Biochemist: A phenylalanine on a target loop sits among the aromatic rings of an 83-residue minibinder. The target is a MobA-like NTP transferase domain-containing protein from Actinomycetaceae.

Target sequence: MTIEGVVILAGGTARRLGGISKPDLEVACRRLLDWQLDQVSRVAPEATVVVVAPPQVQVPAAVVRVLEDPPFGGPVAGFAAGLAALRRAGVTDGLIGLATCDAPLAPANYLGLVAALEPGLDGAAPTTAAEDGTFPQYALGVYRAGALGKILPENARNVSVKRTFSPAKLAFVPDVNRNCTDVDTWADVKTLEGLLKLH

Starting binder: QPLSAAEKEDALQRKMEELRAEASQYSSPQERLELFKRYFGHGDNPDGYESYGYNPDVAYADEGLFDDLMAFAESYLEYYREQ

In silico complex, binder last:
């Protein structure tokens, strides 16, 4: 099975970093969105890519842009709008990768997630470790296209990612390379700069 | 019956005008945020606001949060016009 589509949520702001558009925040001279698009092109070069973002966020011509409608539906509504756009583009089978632009390296995990899929599973997601436990990163996982359509409700407004994905049958793969590193503070920017130098 | 893009634009514009008018009756940033949630982000899911620049660590102290959320809502007017 191959990754046929990817949906990227790219609609947030970096308020702790001066209130700028988060996909447009530059780290090591490239936007977070551009880092993530580069990672996707490396691991899933033939995937159709959908970016869920407002018009002010520039996207390449080959990328499909959408927004959830009506506005402010939350991340699950954003992923549902992205899946609908993939279906309109003819992506109905195979695997769908999910991402948020604030974790620009997360698609580097996709091939390891694909390798963890077994028959009967809906998908695979990375886990991250903290002092108080391990946390599934459902929004950075890979899912079977048909299963994702069942996981995401038709009325996807104001529902949590955890509640939406927790019933799914998933493999979990620890994020040992810190590919799920997200950016929300200036300390996070420094961490990401260090990780980008290792690539 | 689904609304056209022009009808969605008009409805959103009226909703935003109504929200701004009502929000002018409050000086508290927290009260304005709660009012915004009634208009746009109703529900019990805090994840819904993080994707739109809402940051719970600063939401209670940030005078600019309401204006930033309204600016993001205004981006949908442009989105509907492009449809």
């Amino acid at each position: 099975m191959t990754i046929e589509g990817v949906v990227i949520l790219a609609g947030g702001t970096a308020r702790r970093l001066g209130g700028i558009s988060k996909p447009d925040l530059e780290v090591a001279c490239r936007r977070l969105l551009d880092w993530q698009l580069d990672q996707v092109s490396r691991v899933a070069p033939e995937a159709t890519v959908v970016v869920v973002a407002p018009p002010q966020v520039q996207v390449p011509a080959a990328v499909v842009r959408v927004l959830e409608d009506p506005p402010f539906g939350g991340p699950v509504a954003g992923f549902a709008a992205g899946l609908a756009a993939l279906r309109r583009a003819g992506v109905t089978d195979g695997l769908i990768g999910l991402a948020t632009c604030d974790a620009p390296l997360a698609p580097a995990n996709y091939l390891g997630l694909v390798a963890a899929l077994e028959p009967g599973l809906d998908g695979a997601a990375p886990t991250t470790a903290a002092e108080d436990g391990t946390f599934p990163q459902y929004a950075l996982g890979v899912y079977r296209a048909g299963a994702l359509g069942k996981i995401l409700p038709e009325n996807a407004r104001n529902v949590s990612v955890k509640r939406t994905f927790s019933p799914a049958k998933l493999a979990f793969v620890p994020d040992v390379n810190r590919n799920c590193t997200d950016v929300d503070t200036w300390a996070d920017v420094k961490t990401l700069e260090g990780l980008l130098k290792l690539h | 019956q689904p609304l056209s893009a022009a009808e969605k634009e008009d409805a959103l514009q009226r909703k935003m005008e109504e929200l701004r008018a009502e929000a002018s009756q409050y000086s508290s940033p927290q009260e304005r945020l709660e009012l915004f949630k009634r208009y746009f982000g109703h529900g019990d899911n805090p994840d819904g606001y993080e994707s739109y620049g809402y940051n719970p660590d600063v939401a209670y102290a940030d005078e600019g949060l309401f204006d930033d959320l309204m600016a993001f809502a205004e981006s949908y007017l442009e989105y509907y016009r492009e449809q």

Structural biologist: That is target Phe72, not to be confused with the binder's own Phe72. Every structure we discuss, and every gain, loss or unchanged result, is computed rather than measured.

Biochemist: What does L12Y+Y79Q do to the starting design?

Structural biologist: Binder Leu12 has no steady target contact, while Tyr79, in the fourth helix, lies against target Pro55, Val66 and Leu67 and hydrogen-bonds to the Leu67 backbone. The pair brings a large predicted loss. No reliable binding arrangement emerges, perhaps because glutamine cannot replace the ring, though either edit could be responsible.

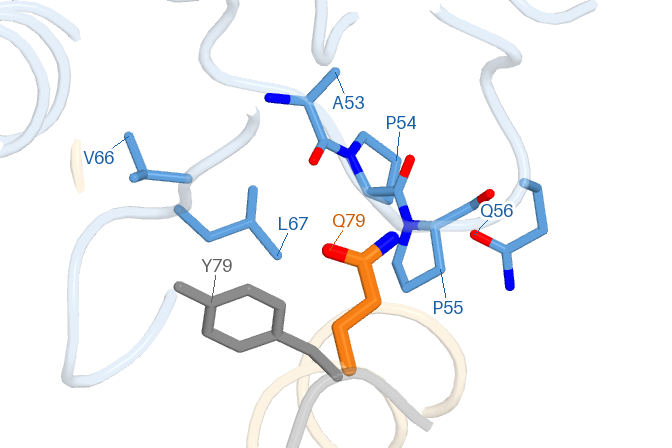
Y79Q overlaid on the earlier pose near target Pro55, Val66 and Leu67, with the old side chain gray, the new one orange and target residues blue. Only one of the repeated predictions is pictured each time, with dashes for its possible hydrogen bonds; a bond that most other predictions lack is treated as absent in the text.

Biochemist: And F72Y?

Structural biologist: Binder Phe72, in the same helix, rests against target Pro54 and Phe72. The edit is predicted to be tolerated, with essentially no change. Tyrosine keeps both contacts and reaches target Gly11, so there seems to be room for its hydroxyl. The starting design remains the current lead.

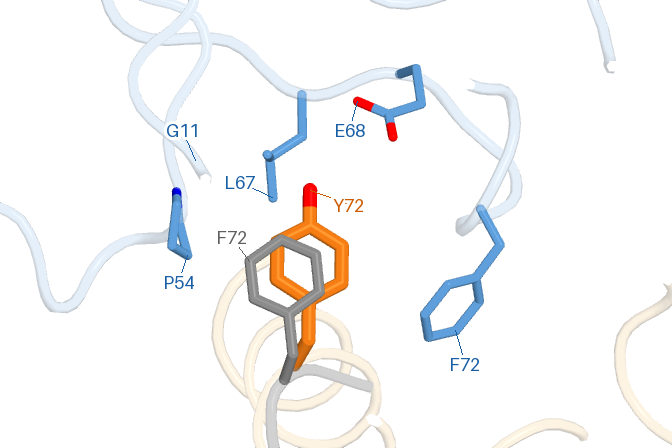
F72Y beside target Gly11, Pro54 and Phe72.

Biochemist: What about D57L?

Structural biologist: Asp57 sits in a binder loop without a steady target partner. The variant is predicted to bind far worse and cannot be placed confidently. Interface contacts don't explain this; aspartate may help shape the loop.

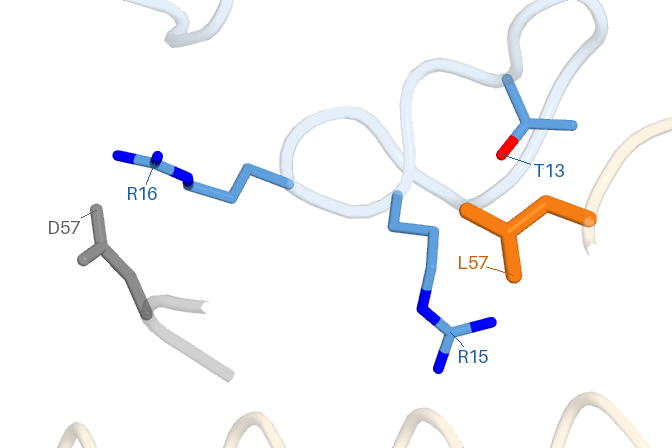
D57L overlaid on the earlier pose near target Thr13, Arg15 and Arg16.

Biochemist: How does G43A+S75D+Y80F fare?

Structural biologist: Binder Gly43, in a loop, makes no steady contact, Ser75 grazes target Pro54, Pro55 and Gln56, and Tyr80 leans on and hydrogen-bonds to target Asp69. Together the edits are predicted to be severely damaging, leaving the binding mode uncertain. Removing the tyrosine hydroxyl, adding charge or restricting the loop could each contribute.

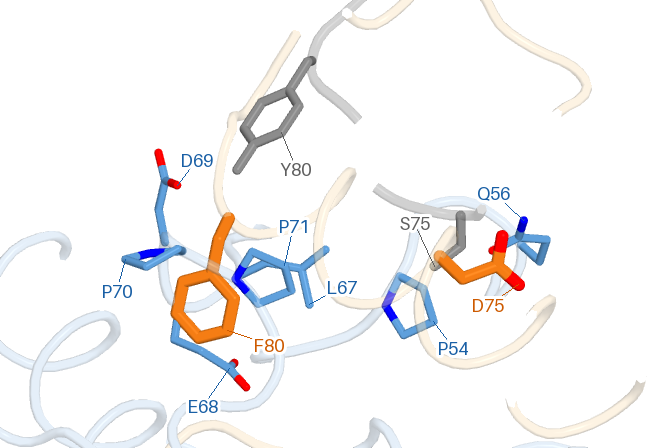
S75D+Y80F overlaid on the earlier pose near target Pro54, Gln56 and Asp69.

Biochemist: What happens with L12V+V58E+F72Y?

Structural biologist: Of these binder residues, only Phe72 steadily touches the target, at Pro54 and Phe72. There is a large predicted loss, with no dependable pose. Since F72Y alone is tolerated, suspicion falls on the other edits, possibly acting through the binder's fold.

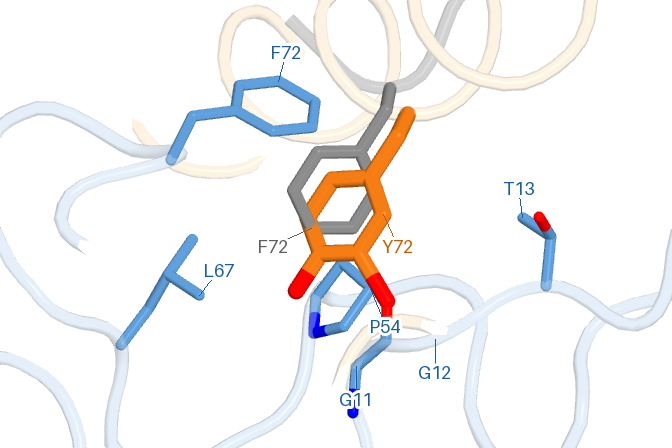
F72Y near target Gly11, Thr13, Pro54 and Phe72.

Biochemist: And F36L?

Structural biologist: Phe36, in the binder's second helix, presses against target Phe72. The leucine variant is predicted to bind much worse, and its placement is unresolved. Hydrophobicity alone seems insufficient here; the ring's size and flat face probably matter.

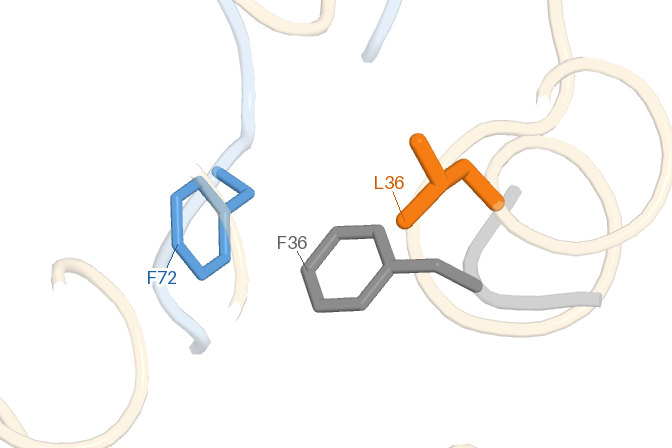
F36L beside target Phe72.

Biochemist: What of G64E+Y79I+Y80N?

Structural biologist: Binder Gly64 brushes target Arg15, Tyr79 covers target Pro55, Val66 and Leu67, and Tyr80 bonds to target Asp69. The combination is predicted to be very damaging. No convincing complex forms, plausibly because both tyrosines go, although the edits cannot be separated.

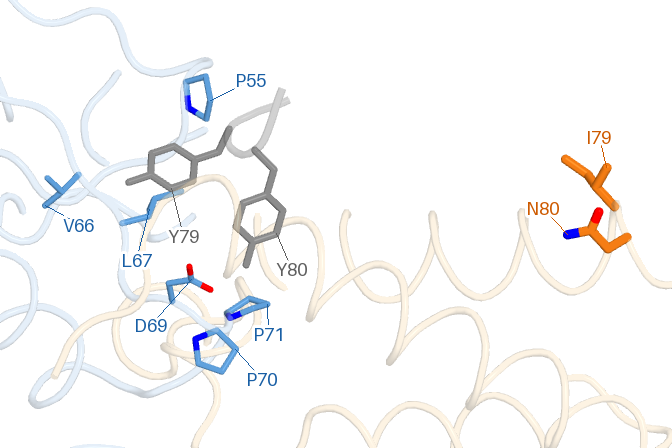
Y79I+Y80N overlaid on the earlier pose near target Pro55, Val66, Leu67 and Asp69.

Biochemist: How about L65E?

Structural biologist: Leu65, in the binder's fourth helix, lies against target Arg15. The result is a predicted loss, without a trustworthy pose. Glutamate might seem a natural partner for arginine, but binder Asp62 and Asp68 already pair with it, so another acid may crowd like charges while sacrificing nonpolar contact.

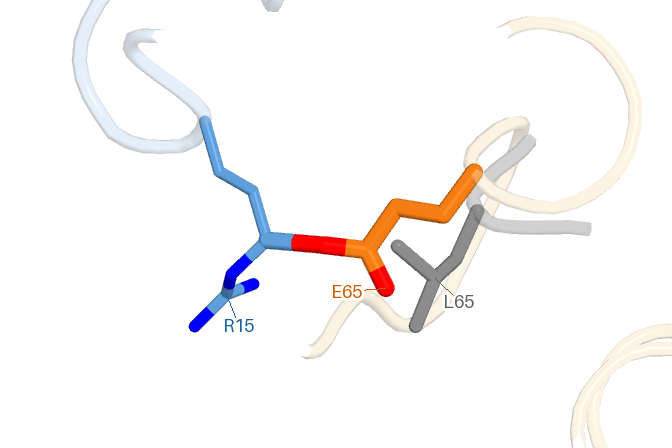
L65E beside target Arg15.

Biochemist: And F40V?

Structural biologist: Binder Phe40, a helical turn from Phe36, also meets target Phe72. Valine brings a large predicted loss, and the binder finds no clear seat. The short, branched side chain probably leaves the target's ring poorly covered.

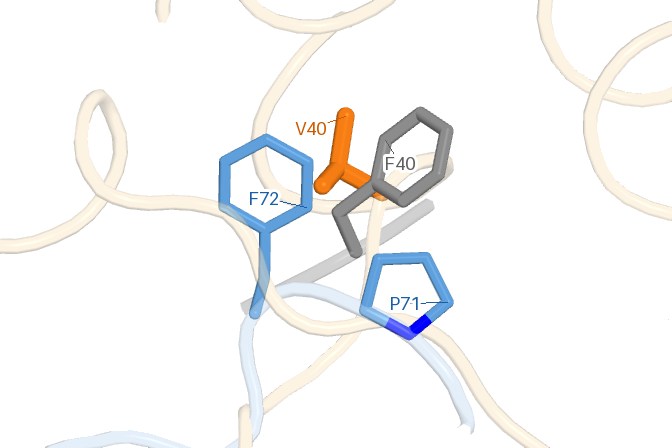
F40V overlaid on the earlier pose near target Pro71 and Phe72.

Biochemist: What does S51Y do?

Structural biologist: Ser51, in the binder's third helix, only skims target Gly12 and Pro75. This variant is predicted to bind far better and becomes the current lead. Tyrosine settles against target Leu9, Gly74 and Pro75, apparently filling nonpolar space that serine cannot reach. Elsewhere, the binder's Gly41 backbone gains a hydrogen bond to target Asn158, and binder His42 meets target Phe72.

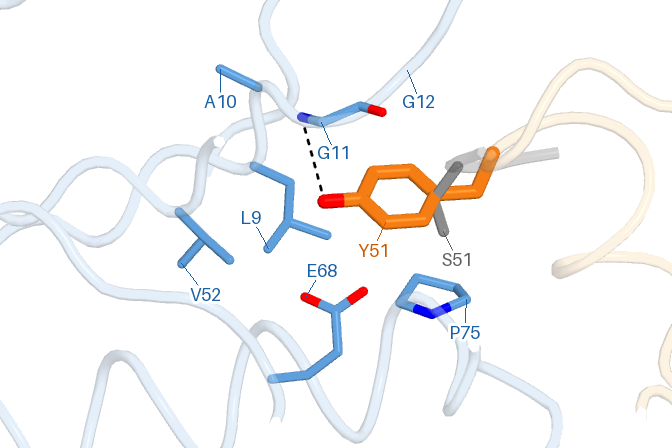
S51Y among target Leu9, Gly11, Gly12 and Pro75.

Biochemist: On that background, what about H42V+G48F+F72Y?

Structural biologist: Binder His42 touches target Phe72 from a loop, Gly48 in the third helix scarcely reaches target Pro75, and binder Phe72 contacts target Gly11, Pro54 and Phe72. The set is predicted to be advantageous and joins the current lead. Val42 makes only glancing contacts, Phe48 adds a ring against target Phe72, and Tyr72 hydrogen-bonds to the target's Gly11 backbone. Fuller enclosure of the target's ring may help, but no edit can take sole credit.

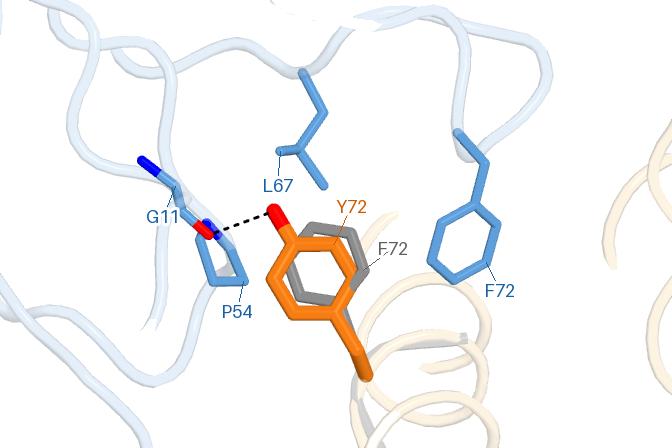
F72Y with target Gly11, Pro54, Leu67 and Phe72.

Biochemist: And Y51A?

Structural biologist: Binder Tyr51 sits against target Leu9, Gly74 and Pro75. With alanine the design is predicted to bind worse, so tyrosine stays. Ala51 merely grazes target Gly12 and Pro75, and neighbouring binder Tyr52 loses its hold on target Gly74. That supports the idea that this space needs a large side chain.

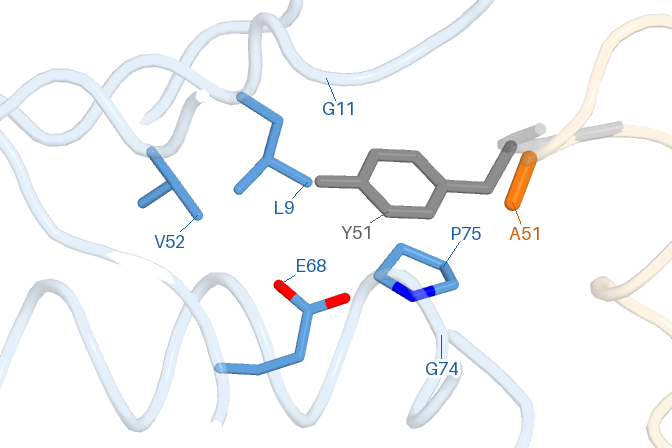
Y51A near target Leu9, Gly74 and Pro75.

Biochemist: What comes of E82Q?

Structural biologist: Glu82, near the binder's C-terminus, rests on target Pro55. Predicted binding is about the same, and the current lead keeps glutamate. Glutamine hardly meets the proline, and binder Glu78 loses its hydrogen bond to target Gln56, suggesting that these edge contacts matter little.

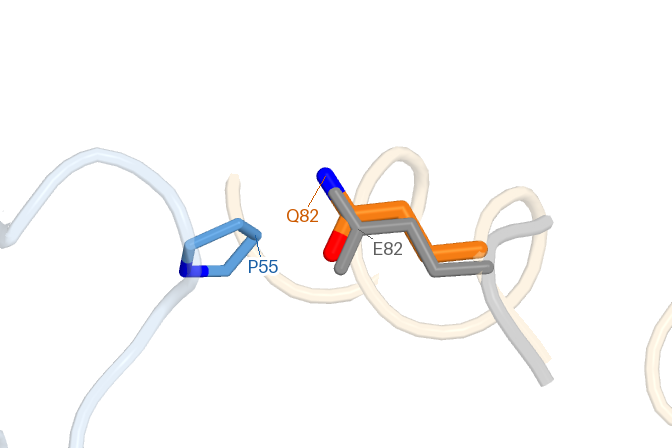
E82Q beside target Pro55.

Biochemist: How does G53L+Y76I+E78V compare?

Structural biologist: Binder Gly53, in a loop, lightly touches target Thr13 and Arg15. In the fourth helix, Tyr76 spans target Leu67, Glu68 and Pro71 and hydrogen-bonds to the Glu68 backbone, while Glu78 meets target Pro55 and Gln56. The predicted loss is large, so none is kept. Leu53 reaches target Arg15 and Val78 retains Pro55, but Ile76 contacts target Pro71 and Phe72 without the backbone bond. Losing the tyrosine is a plausible cause, though it is not isolated.

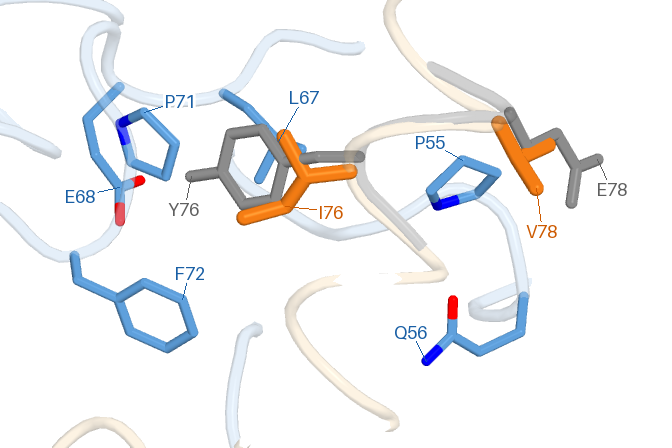
Y76I+E78V near target Pro55, Gln56, Leu67, Glu68 and Pro71.

Biochemist: And K8R+P56F?

Structural biologist: Lys8, in the binder's first helix, lies against target Asp69 and forms a salt bridge with it; binder Pro56, in a loop, has no steady contact. The pair gives a predicted gain and is carried forward. Arg8 keeps the bridge, Phe56 joins the rings around target Phe72, and binder Phe48 extends to target Gly73, Gly74 and Asn158. The added packing may outweigh contacts lost by binder Ala73 and Glu82, but each edit's share is unknown.

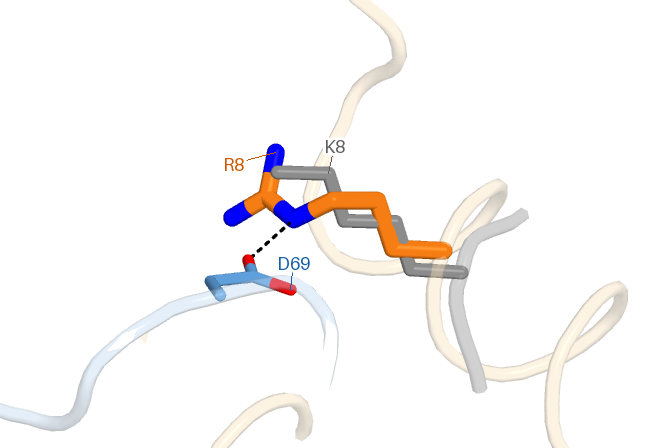
K8R beside target Asp69.

Biochemist: Which design ranks highest overall?

Structural biologist: The one carrying K8R+H42V+G48F+S51Y+P56F+F72Y. It is predicted to bind far better than the start, with a confidently modelled interface.

Its sequence: QPLSAAEREDALQRKMEELRAEASQYSSPQERLELFKRYFGVGDNPDFYEYYGYNFDVAYADEGLFDDLMAYAESYLEYYREQ

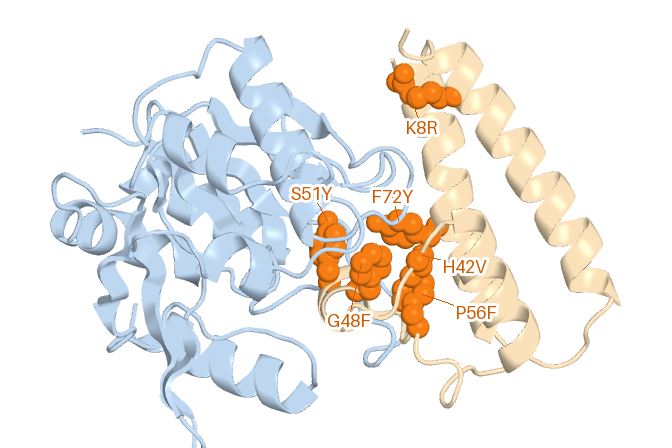
The whole final complex, with the target pale blue, the binder pale orange and side chains that differ from the start as orange spheres.

Biochemist: So what does this target want from a binder?

Structural biologist: The predictions favor an aromatic enclosure for target Phe72, built from binder Phe36, Phe40, Phe48, Tyr52, Phe56 and Tyr72. Single edits support the rings at 36 and 40, whereas those at 48 and 56 arrive only in combinations, and 72 accepts phenylalanine or tyrosine. The clearest individual gain comes from tyrosine at binder position 51, reaching target Leu9, Gly74 and Pro75.

They also favor keeping binder Tyr76, Tyr79 and Tyr80, which combine packing with hydrogen bonds along target Leu67 to Asp69, though that evidence comes from grouped edits. Complementary charges complete the modelled interface: a basic residue at binder position 8 for target Asp69, and binder Asp62 and Asp68 for target Arg15.

The predictions argue against shrinking the interface aromatics, putting another acid at binder position 65, or assuming that a residue without target contacts, such as binder Asp57, is free to change.